The target is bacterial ribosome-binding factor A.

Target sequence: MSRSARVGDLLIEELSDLLLREIKDPRIGFVTITEAEVSDDLRHARVYVVTHETGEERQRTLEGLQSARSYLRAALGRRLRLRYIPELTFCIDETLERGLRIHEILKSLETGEKLDGQGS

Starting minibinder sequence: MSEETLRKMTAENSDIIRSAVHSGKRTREDDEKIVTSIAALIIILTANGKSPEEIAAIIRRAYQ

Co-folded model of the target and the binder:
Amino acid sequence: MSRSARVGDLLIEELSDLLLREIKDPRIGFVTITEAEVSDDLRHARVYVVTHETGEERQRTLEGLQSARSYLRAALGRRLRLRYIPELTFCIDETLERGLRIHEILKSLETGEKLDGQGS
Amino acid sequence: MSEETLRKMTAENSDIIRSAVHSGKRTREDDEKIVTSIAALIIILTANGKSPEEIAAIIRRAYQ
């Protein structure tokens, strides 16, 4: 595992906890992190998030995350023993919009689960 | 990502789903968390080589 990949894992873990437990900004809707890409020089990280939101709500959440970057970076500095905390850029993860076959997964959920009720 | 990080992300999102499903109230916020965390599991697990059947099993367990 490369050093940039190890830092990416650390960012995912610590940012996920920060977003879940410490950031209670009502302007930021619910998000969860799917990936963190750290540059080879370890100075920049692109953090991908997924949300249920679309349109203006999604944009507002993204803007809220971007405005929180300095706070989040400072919080990471208190949690991590890194020589340099990468600059953060938040991006929406568009994997589902661009080609993931979500229907196959949803069908697997329907087909494989037998509960005590019949399809009510 | 590492297997350890994948396990932690899977557990976190599964816990979010489980908590929202069993809240008893099933508010709009609970539904949003469920949908968002299901999407996250699909994205993360697919990127790390899991099949649709494996992903479905993980999500299904979170509902229990």
């Amino acid at each position: 595992m490369s050093r940039s990949a190890r830092v990416g894992d650390l960012l995912i873990e610590e940012l996920s906890d920060l977003l879940l437990r410490e950031i209670k900004d009502p302007r930021i809707g619910f998000v969860t992190i799917t990936e963190a890409e750290v540059s080879d020089d370890l100075r920049h990280a692109r953090v991908y998030v997924v949300t249920h939101e679309t349109g203006e709500e999604r944009q507002r959440t993204l803007e809220g995350l971007q405005s929180a970057r300095s706070y989040l970076r400072a919080a990471l500095g208190r949690r991590l023993r890194l020589r340099y905390i990468p600059e953060l850029t938040f991006c929406i993860d568009e994997t589902l919009e661009r080609g993931l076959r979500i229907h196959e997964i949803l069908k697997s959920l329907e087909t494989g689960e037998k509960l005590d009720g019949q399809g009510s | 990502m590492s297997e350890e990080t994948l396990r932690k992300m899977t557990a976190e999102n599964s816990d979010i789903i489980r908590s929202a499903v069993h809240s008893g109230k099933r508010t709009r916020e609970d539904d949003e968390k469920i949908v968002t965390s299901i999407a996250a599991l699909i994205i993360i697990l697919t990127a790390n080589g899991k099949s649709p059947e494996e992903i479905a099993a993980i999500i299904r367990r979170a509902y229990q």

All structures and binding outcomes here are computer predictions, not measurements.

## Trial 1: position 61

Q: The binder's Arg61, in helix 3, has no lasting contact with the target. Does Arg61Lys help, hurt or make no difference?

A: It helps predicted binding, and the variant becomes the current lead. Lys61 keeps the positive charge and also stays clear of the target, so the contacts do not explain the gain.

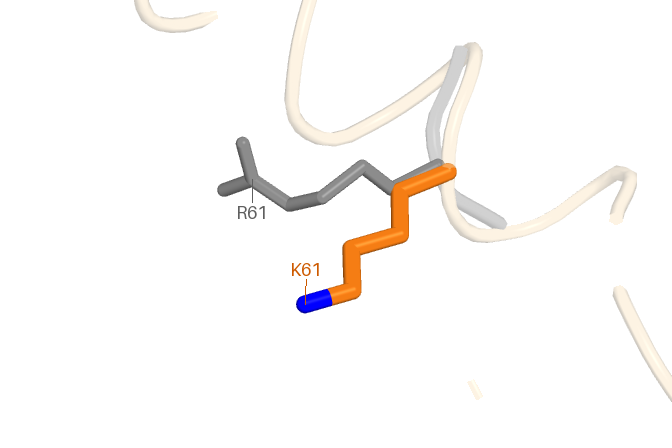
Arg61Lys, with the old side chain in gray and the new in orange; target residues, blue in these close-ups, are too distant to appear here. In every panel, a dashed line is a polar contact in that particular model; the text goes by what most predictions agree on, which may be fewer bonds.

## Trial 2: positions 5, 32, 36 and 44

Q: In helix 1, the binder's Thr5 meets target Asp9 and Glu13. In helix 2, Glu32 hydrogen-bonds to target His52, and Ile44 touches target Thr34. Thr36 nestles against the target's Phe30, Val31 and Val50 and hydrogen-bonds to the His52 backbone. Would binding suffer with Thr5Arg+Glu32Gln+Thr36Met+Ile44Thr?

A: Yes, predicted binding suffers badly, and the variant cannot be placed reliably on the target. Methionine cannot replace Thr36's hydroxyl, which is one possible cause, but no mutation is tested alone here.

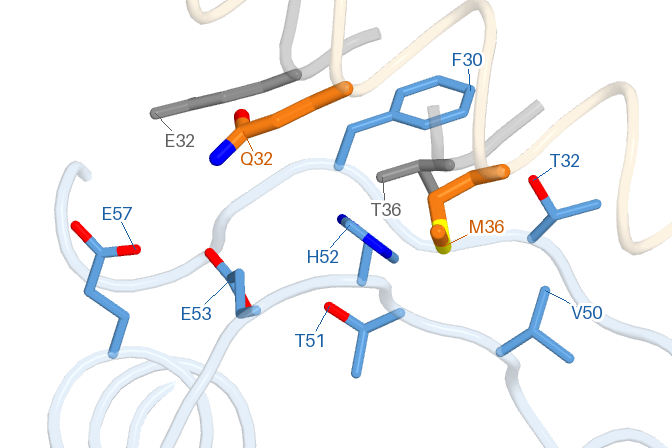
Thr36Met and Glu32Gln near target Phe30, Val50 and His52.

## Trial 3: position 32

Q: The binder's Glu32 rests against target His52 and hydrogen-bonds to it. Would Glu32Met bind better or worse than the current lead?

A: Neither: the prediction is about the same, and the lead stays. Met32 trades His52 for contact with target Glu53, suggesting that the hydrogen bond is dispensable.

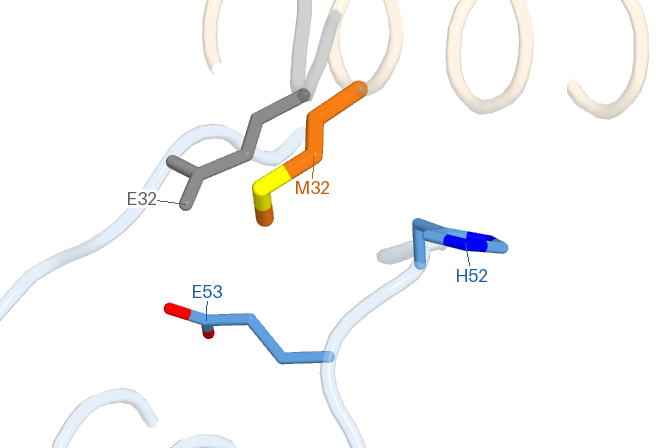
Glu32Met beside target His52 and Glu53.

## Trial 4: position 36

Q: The binder's Thr36 fits against target Phe30, Val31 and Val50 while bonding to the His52 backbone. How does Thr36Glu rate?

A: It hurts predicted binding severely. Glu36 keeps only the Phe30 contact. Threonine offers a methyl group for packing and a hydroxyl at short reach, and a longer, charged side chain probably cannot settle into this largely nonpolar site.

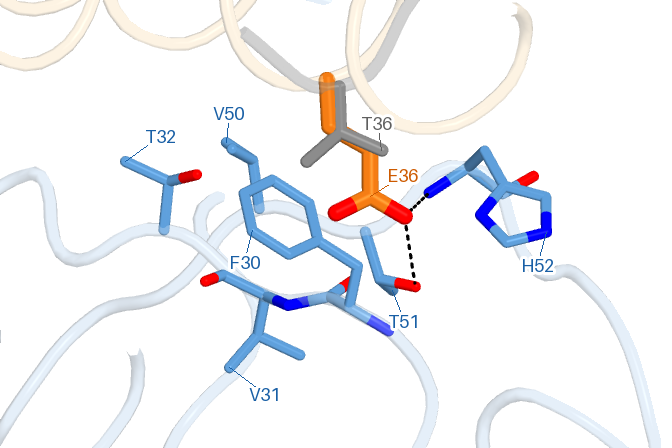
Thr36Glu among target Phe30, Val31, Val50 and His52.

## Trial 5: position 33

Q: The binder's Lys33, in helix 2, lies against target Phe30. If Lys33Tyr were made, would binding suffer?

A: Yes, it is predicted to weaken. Tyr33 still touches Phe30, so the contacts give no clear reason. Lysine's flexibility or charge may suit this spot better than a rigid ring.

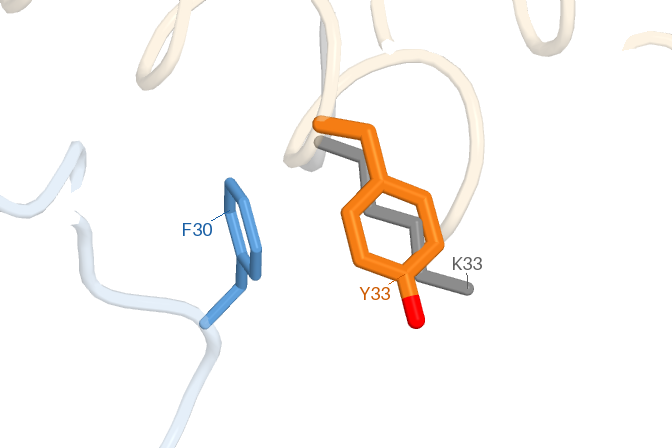
Lys33Tyr next to target Phe30.

## Trial 6: position 12

Q: The binder's Glu12, in helix 1, only grazes target Ser16 and Leu20. Would Glu12Met bind better or worse than the current lead?

A: Better, by prediction, and it becomes the lead. Met12 settles against Ser16. An uncharged, flexible side chain probably lies on this target helix more easily than a carboxylate, which prefers water.

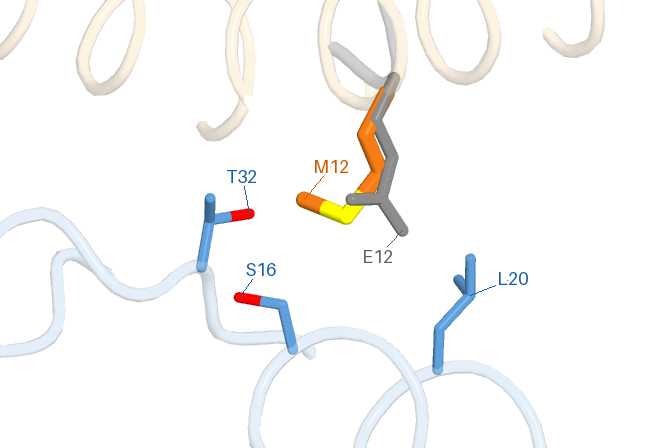
Glu12Met near target Ser16, Leu20 and Thr32.

## Trial 7: positions 8, 32, 42 and 56

Q: The binder's Lys8 forms a salt bridge with target Glu13, and Glu32 bonds to target His52. Its Ile42 touches target Leu96 and Ile105, while Ala56 meets target Ser108 and Leu109. Does Lys8Leu+Glu32Gln+Ile42Met+Ala56Asp help, hurt or change nothing?

A: It hurts greatly in the prediction, leaving no trustworthy binding arrangement. Removing the salt bridge and putting a charge beside Leu109 are both plausible causes, but their effects cannot be separated.

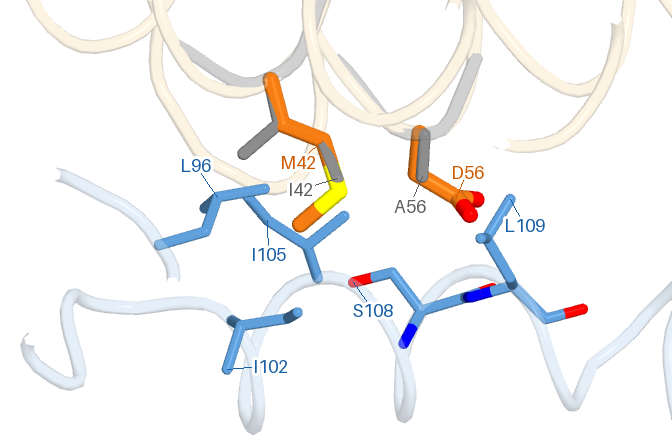
Ile42Met and Ala56Asp, overlaid on the earlier pose, near target Leu96, Ile105, Ser108 and Leu109.

## Trial 8: positions 8, 43, 46 and 50

Q: The binder's Lys8 pairs with target Glu13, and its Ile43 contacts target Thr34, Val50, Asp93, Thr95 and Leu96. Its Thr46 and loop residue Lys50 brush target Ile105 and Arg101, respectively. Would Lys8Gln+Ile43Val+Thr46Ile+Lys50Arg cost binding?

A: Yes, predicted binding declines. Gln8 loses the salt bridge, the shorter Val43 no longer reaches Val50 or Asp93, and Ile46 and Arg50 find no stable partner. Lost charge pairing and looser packing may both contribute.

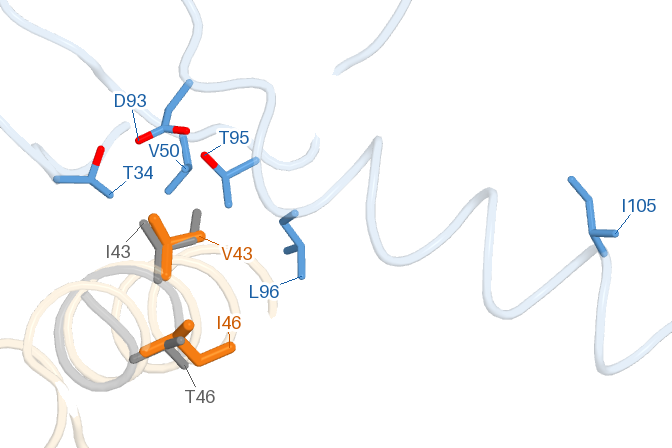
Ile43Val and Thr46Ile near target Thr34, Val50, Asp93, Leu96 and Ile105.

## Trial 9: positions 2, 13, 26 and 52

Q: The binder's Ser2 hydrogen-bonds to target Asp9, Asn13 skims target Thr32, and Arg26 sits in a loop with no steady partner. Its Pro52, in helix 3, meets target Arg101, Glu104 and Ile105. Would Ser2Ala+Asn13Glu+Arg26Ile+Pro52Gln bind better or worse?

A: Far worse, according to the prediction, and how it would sit on the target is uncertain. Losing serine's hydroxyl or proline's compact ring could matter, though neither change is isolated.

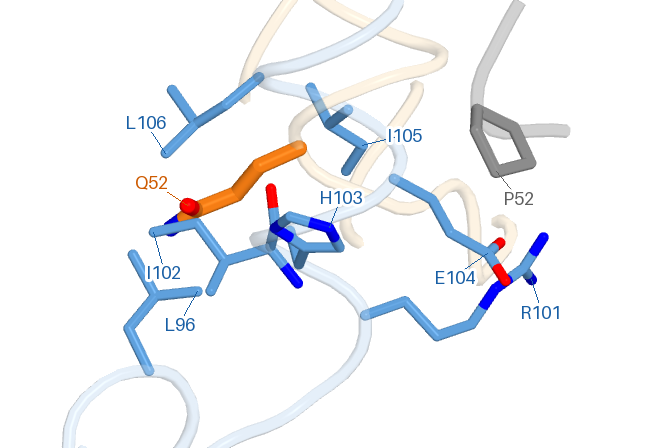
Pro52Gln, overlaid on the earlier pose, near target Arg101, Glu104 and Ile105.

## Trial 10: positions 39, 40, 46 and 56

Q: In binder helix 2, Ala39 lightly touches target Val50 and Leu96, Ala40 sits against target Thr32, and Thr46 grazes target Ile105. In helix 3, Ala56 meets target Ser108 and Leu109. How does Ala39Tyr+Ala40Phe+Thr46Ile+Ala56Leu rate?

A: It hurts predicted binding sharply, and the binder shifts. Tyr39 reaches target His52 and Leu96, and Phe40 spreads over target Phe30, Val31 and Thr32, while Ile46 and Leu56 hold no contact. The binder's Met1 and Thr5 gain target Ile12, but Thr36 loses target Val50, and Ile43 loses target Thr34 and Asp93. The added bulk probably pushes helix 2 out of its close fit.

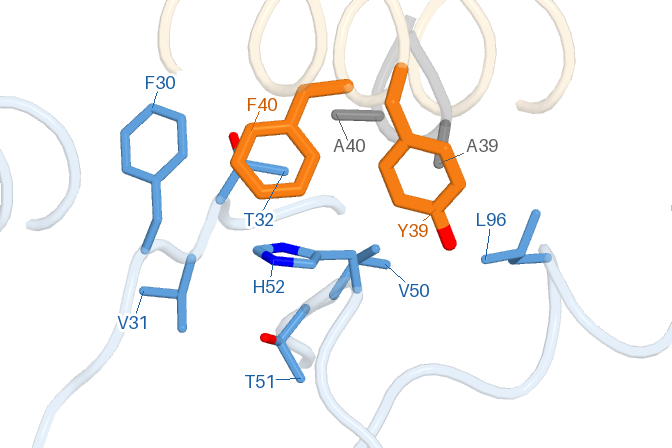
Ala40Phe and Ala39Tyr near target Phe30, Thr32, His52 and Leu96.

## Trial 11: positions 9, 32, 47 and 63

Q: The binder's Met9 lies against target Ile12 and Ser16, and Glu32 bonds to target His52. Its Ala47 (helix 2) and Tyr63 (helix 3) make no lasting contact. If Met9Gln+Glu32Ala+Ala47Arg+Tyr63Met were made, would binding suffer?

A: No, predicted binding improves, and all these mutations pass into the new lead. Gln9 keeps Ile12 and adds a hydrogen bond to Ser16. Arg47 forms salt bridges with target Glu35 and Asp93 and hydrogen-bonds to target Thr95. Ala32 still touches His52 without the hydrogen bond, and Met63 just brushes target Glu113. The new polar pairings are a likely source of the gain, but no single mutation can be credited.

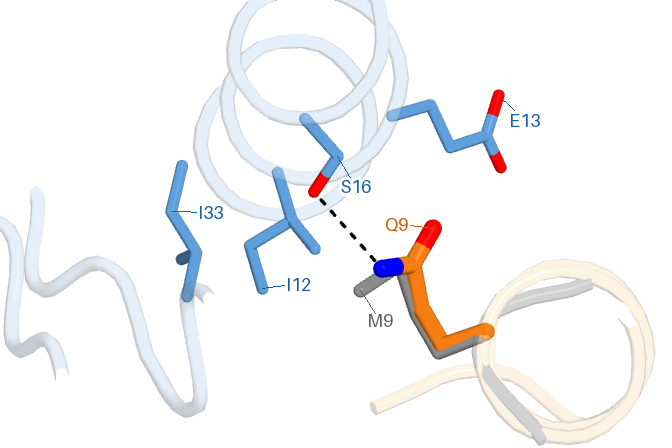
Met9Gln near target Ile12, Glu13 and Ser16.

## Trial 12: positions 40, 43, 47 and 51

Q: The binder's Ala40 touches target Thr32, and Ile43 meets target Thr34, Asp93, Thr95 and Leu96. Its Arg47 pairs with target Glu35 and Asp93, while loop residue Ser51 has no steady partner. Would Ala40Glu+Ile43Phe+Arg47Tyr+Ser51Ala bind better or worse than the current lead?

A: Much worse, the prediction says, and the binder moves. Glu40 hydrogen-bonds to Thr32, Phe43 relocates toward target Phe30 and His52, and Tyr47 lies on target Thr34 and Val50 without salt bridges. Ala51 makes no contact. The binder's Met1 gains contacts, but Lys8, Gln9 and Met12 lose packing against the target helix. The larger residues at 40 and 43, together with the lost charge, may disrupt the original fit.

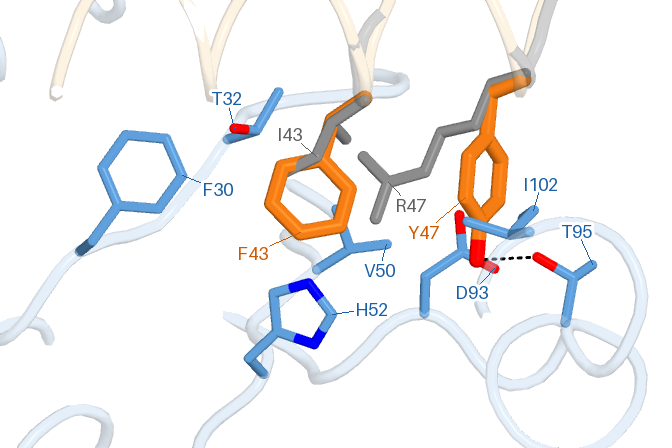
Ile43Phe and Arg47Tyr, with the old binder overlaid on the new pose, near target Phe30, Val50, His52 and Asp93.

## Trial 13: position 16

Q: The binder's Ile16, in helix 1, rests on target Leu20 and Phe30. Does Ile16Val help, hurt or make no difference?

A: It is predicted to be neutral, and the lead keeps isoleucine. Val16 reaches the same partners, so a slightly smaller branched side chain seems sufficient for this hydrophobic patch.

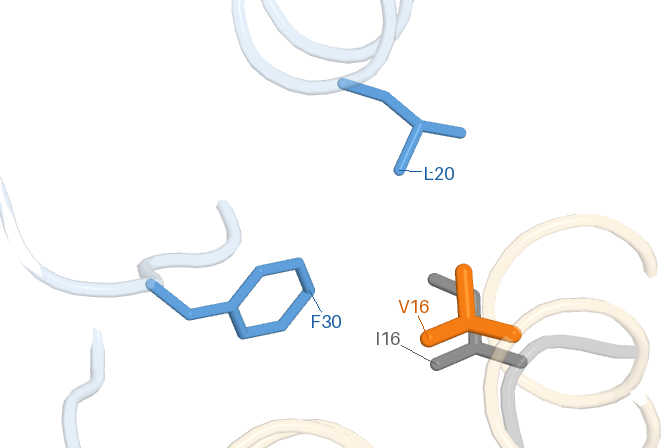
Ile16Val against target Leu20 and Phe30.

## Trial 14: position 44

Q: The binder's Ile44 touches Thr34 on a target strand. Would binding suffer with Ile44Leu?

A: No, predicted binding holds steady, and the lead is unchanged. Leu44 keeps the contact, suggesting that the exact branching matters little here.

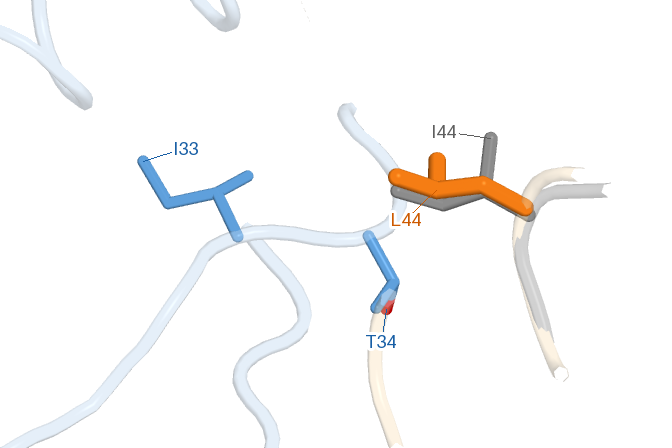
Ile44Leu beside target Ile33 and Thr34.

## Trial 15: position 46

Q: In the current lead, the binder's Thr46 has no lasting target contact. Would Thr46Tyr bind better or worse?

A: About the same, by prediction, so threonine stays. Tyr46 only skims target Arg101 and Ile105. There seems to be room for a ring but little for it to grip.

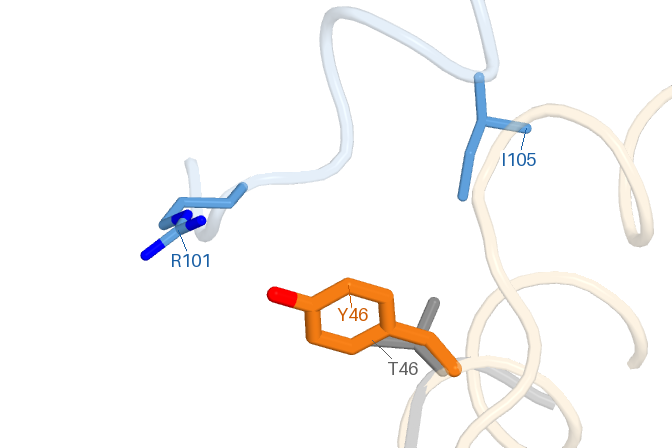
Thr46Tyr near target Arg101 and Ile105.

## Trial 16: positions 5, 8, 46 and 47

Q: The binder's Thr5 hydrogen-bonds to target Asp9 and Glu13, Lys8 pairs with that same Glu13, and Thr46 has no steady partner. Its Arg47 engages target Glu35, Asp93 and Thr95. How does Thr5Lys+Lys8Gln+Thr46Tyr+Arg47Tyr rate?

A: It hurts predicted binding heavily. Lys5 takes over the Glu13 salt bridge as Gln8 nearly lets go. Tyr46 touches target Leu100, and Tyr47 merely rests on Thr95. Hydrogen bonds from binder Ser2 to target Asp9 and from binder Gln9 to target Ser16 also vanish. Since Thr46Tyr is neutral alone, the lost polar interactions are the likelier cause.

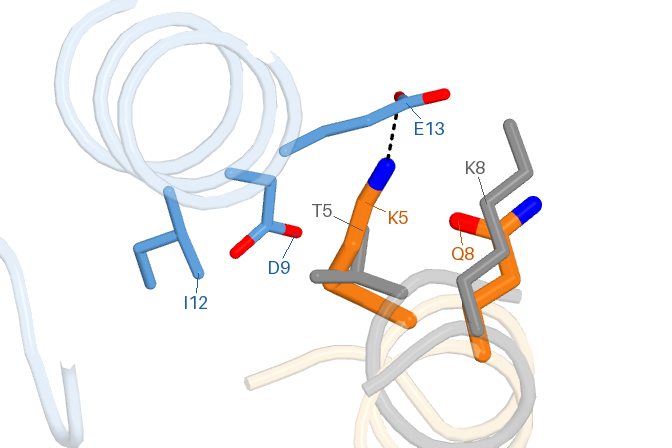
Thr5Lys and Lys8Gln near target Asp9, Ile12 and Glu13.

## The resulting design

The best design overall is the lead from trial 11, carrying Met9Gln+Glu12Met+Glu32Ala+Ala47Arg+Arg61Lys+Tyr63Met. It is predicted to bind far better than the starting design, with a confidently modelled interface.

Final sequence: MSEETLRKQTAMNSDIIRSAVHSGKRTREDDAKIVTSIAALIIILTRNGKSPEEIAAIIRKAMQ

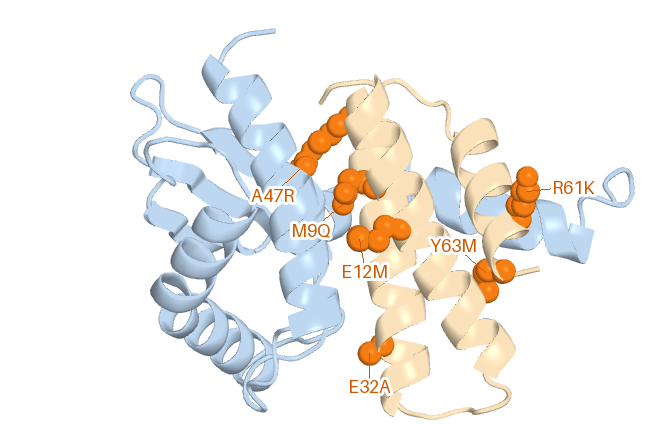
The final complex, with the target in pale blue, the binder in pale orange and the mutated side chains as orange spheres.

## What this target wants from a binder

The predictions favor a closely fitted helix 2. That means threonine at binder position 36, against target Phe30, Val31, Val50 and the His52 backbone, and lysine rather than tyrosine at 33. Grouped mutations suggest keeping alanine at 39 and 40, isoleucine at 42 and 43, and arginine at 47 to meet target Glu35 and Asp93.

In helix 1 and just before it, the favored design offers Ser2, Thr5 and Lys8 to the target's acidic Asp9 and Glu13. Its Gln9 and Met12 meet target Ser16, and isoleucine or valine at 16 covers target Leu20 and Phe30. In helix 3, Ile55 and Ile59, neither of them varied here, supply hydrophobic contact with target Ile105 and Leu109.

Binder positions 16, 32, 44 and 46 tolerate the single mutations tried. The predictions disfavor glutamate at 36, along with combinations that crowd positions 39, 40 and 43 or remove the positive charge at 8 or 47. New contacts appear to be worth little when they displace the existing fit.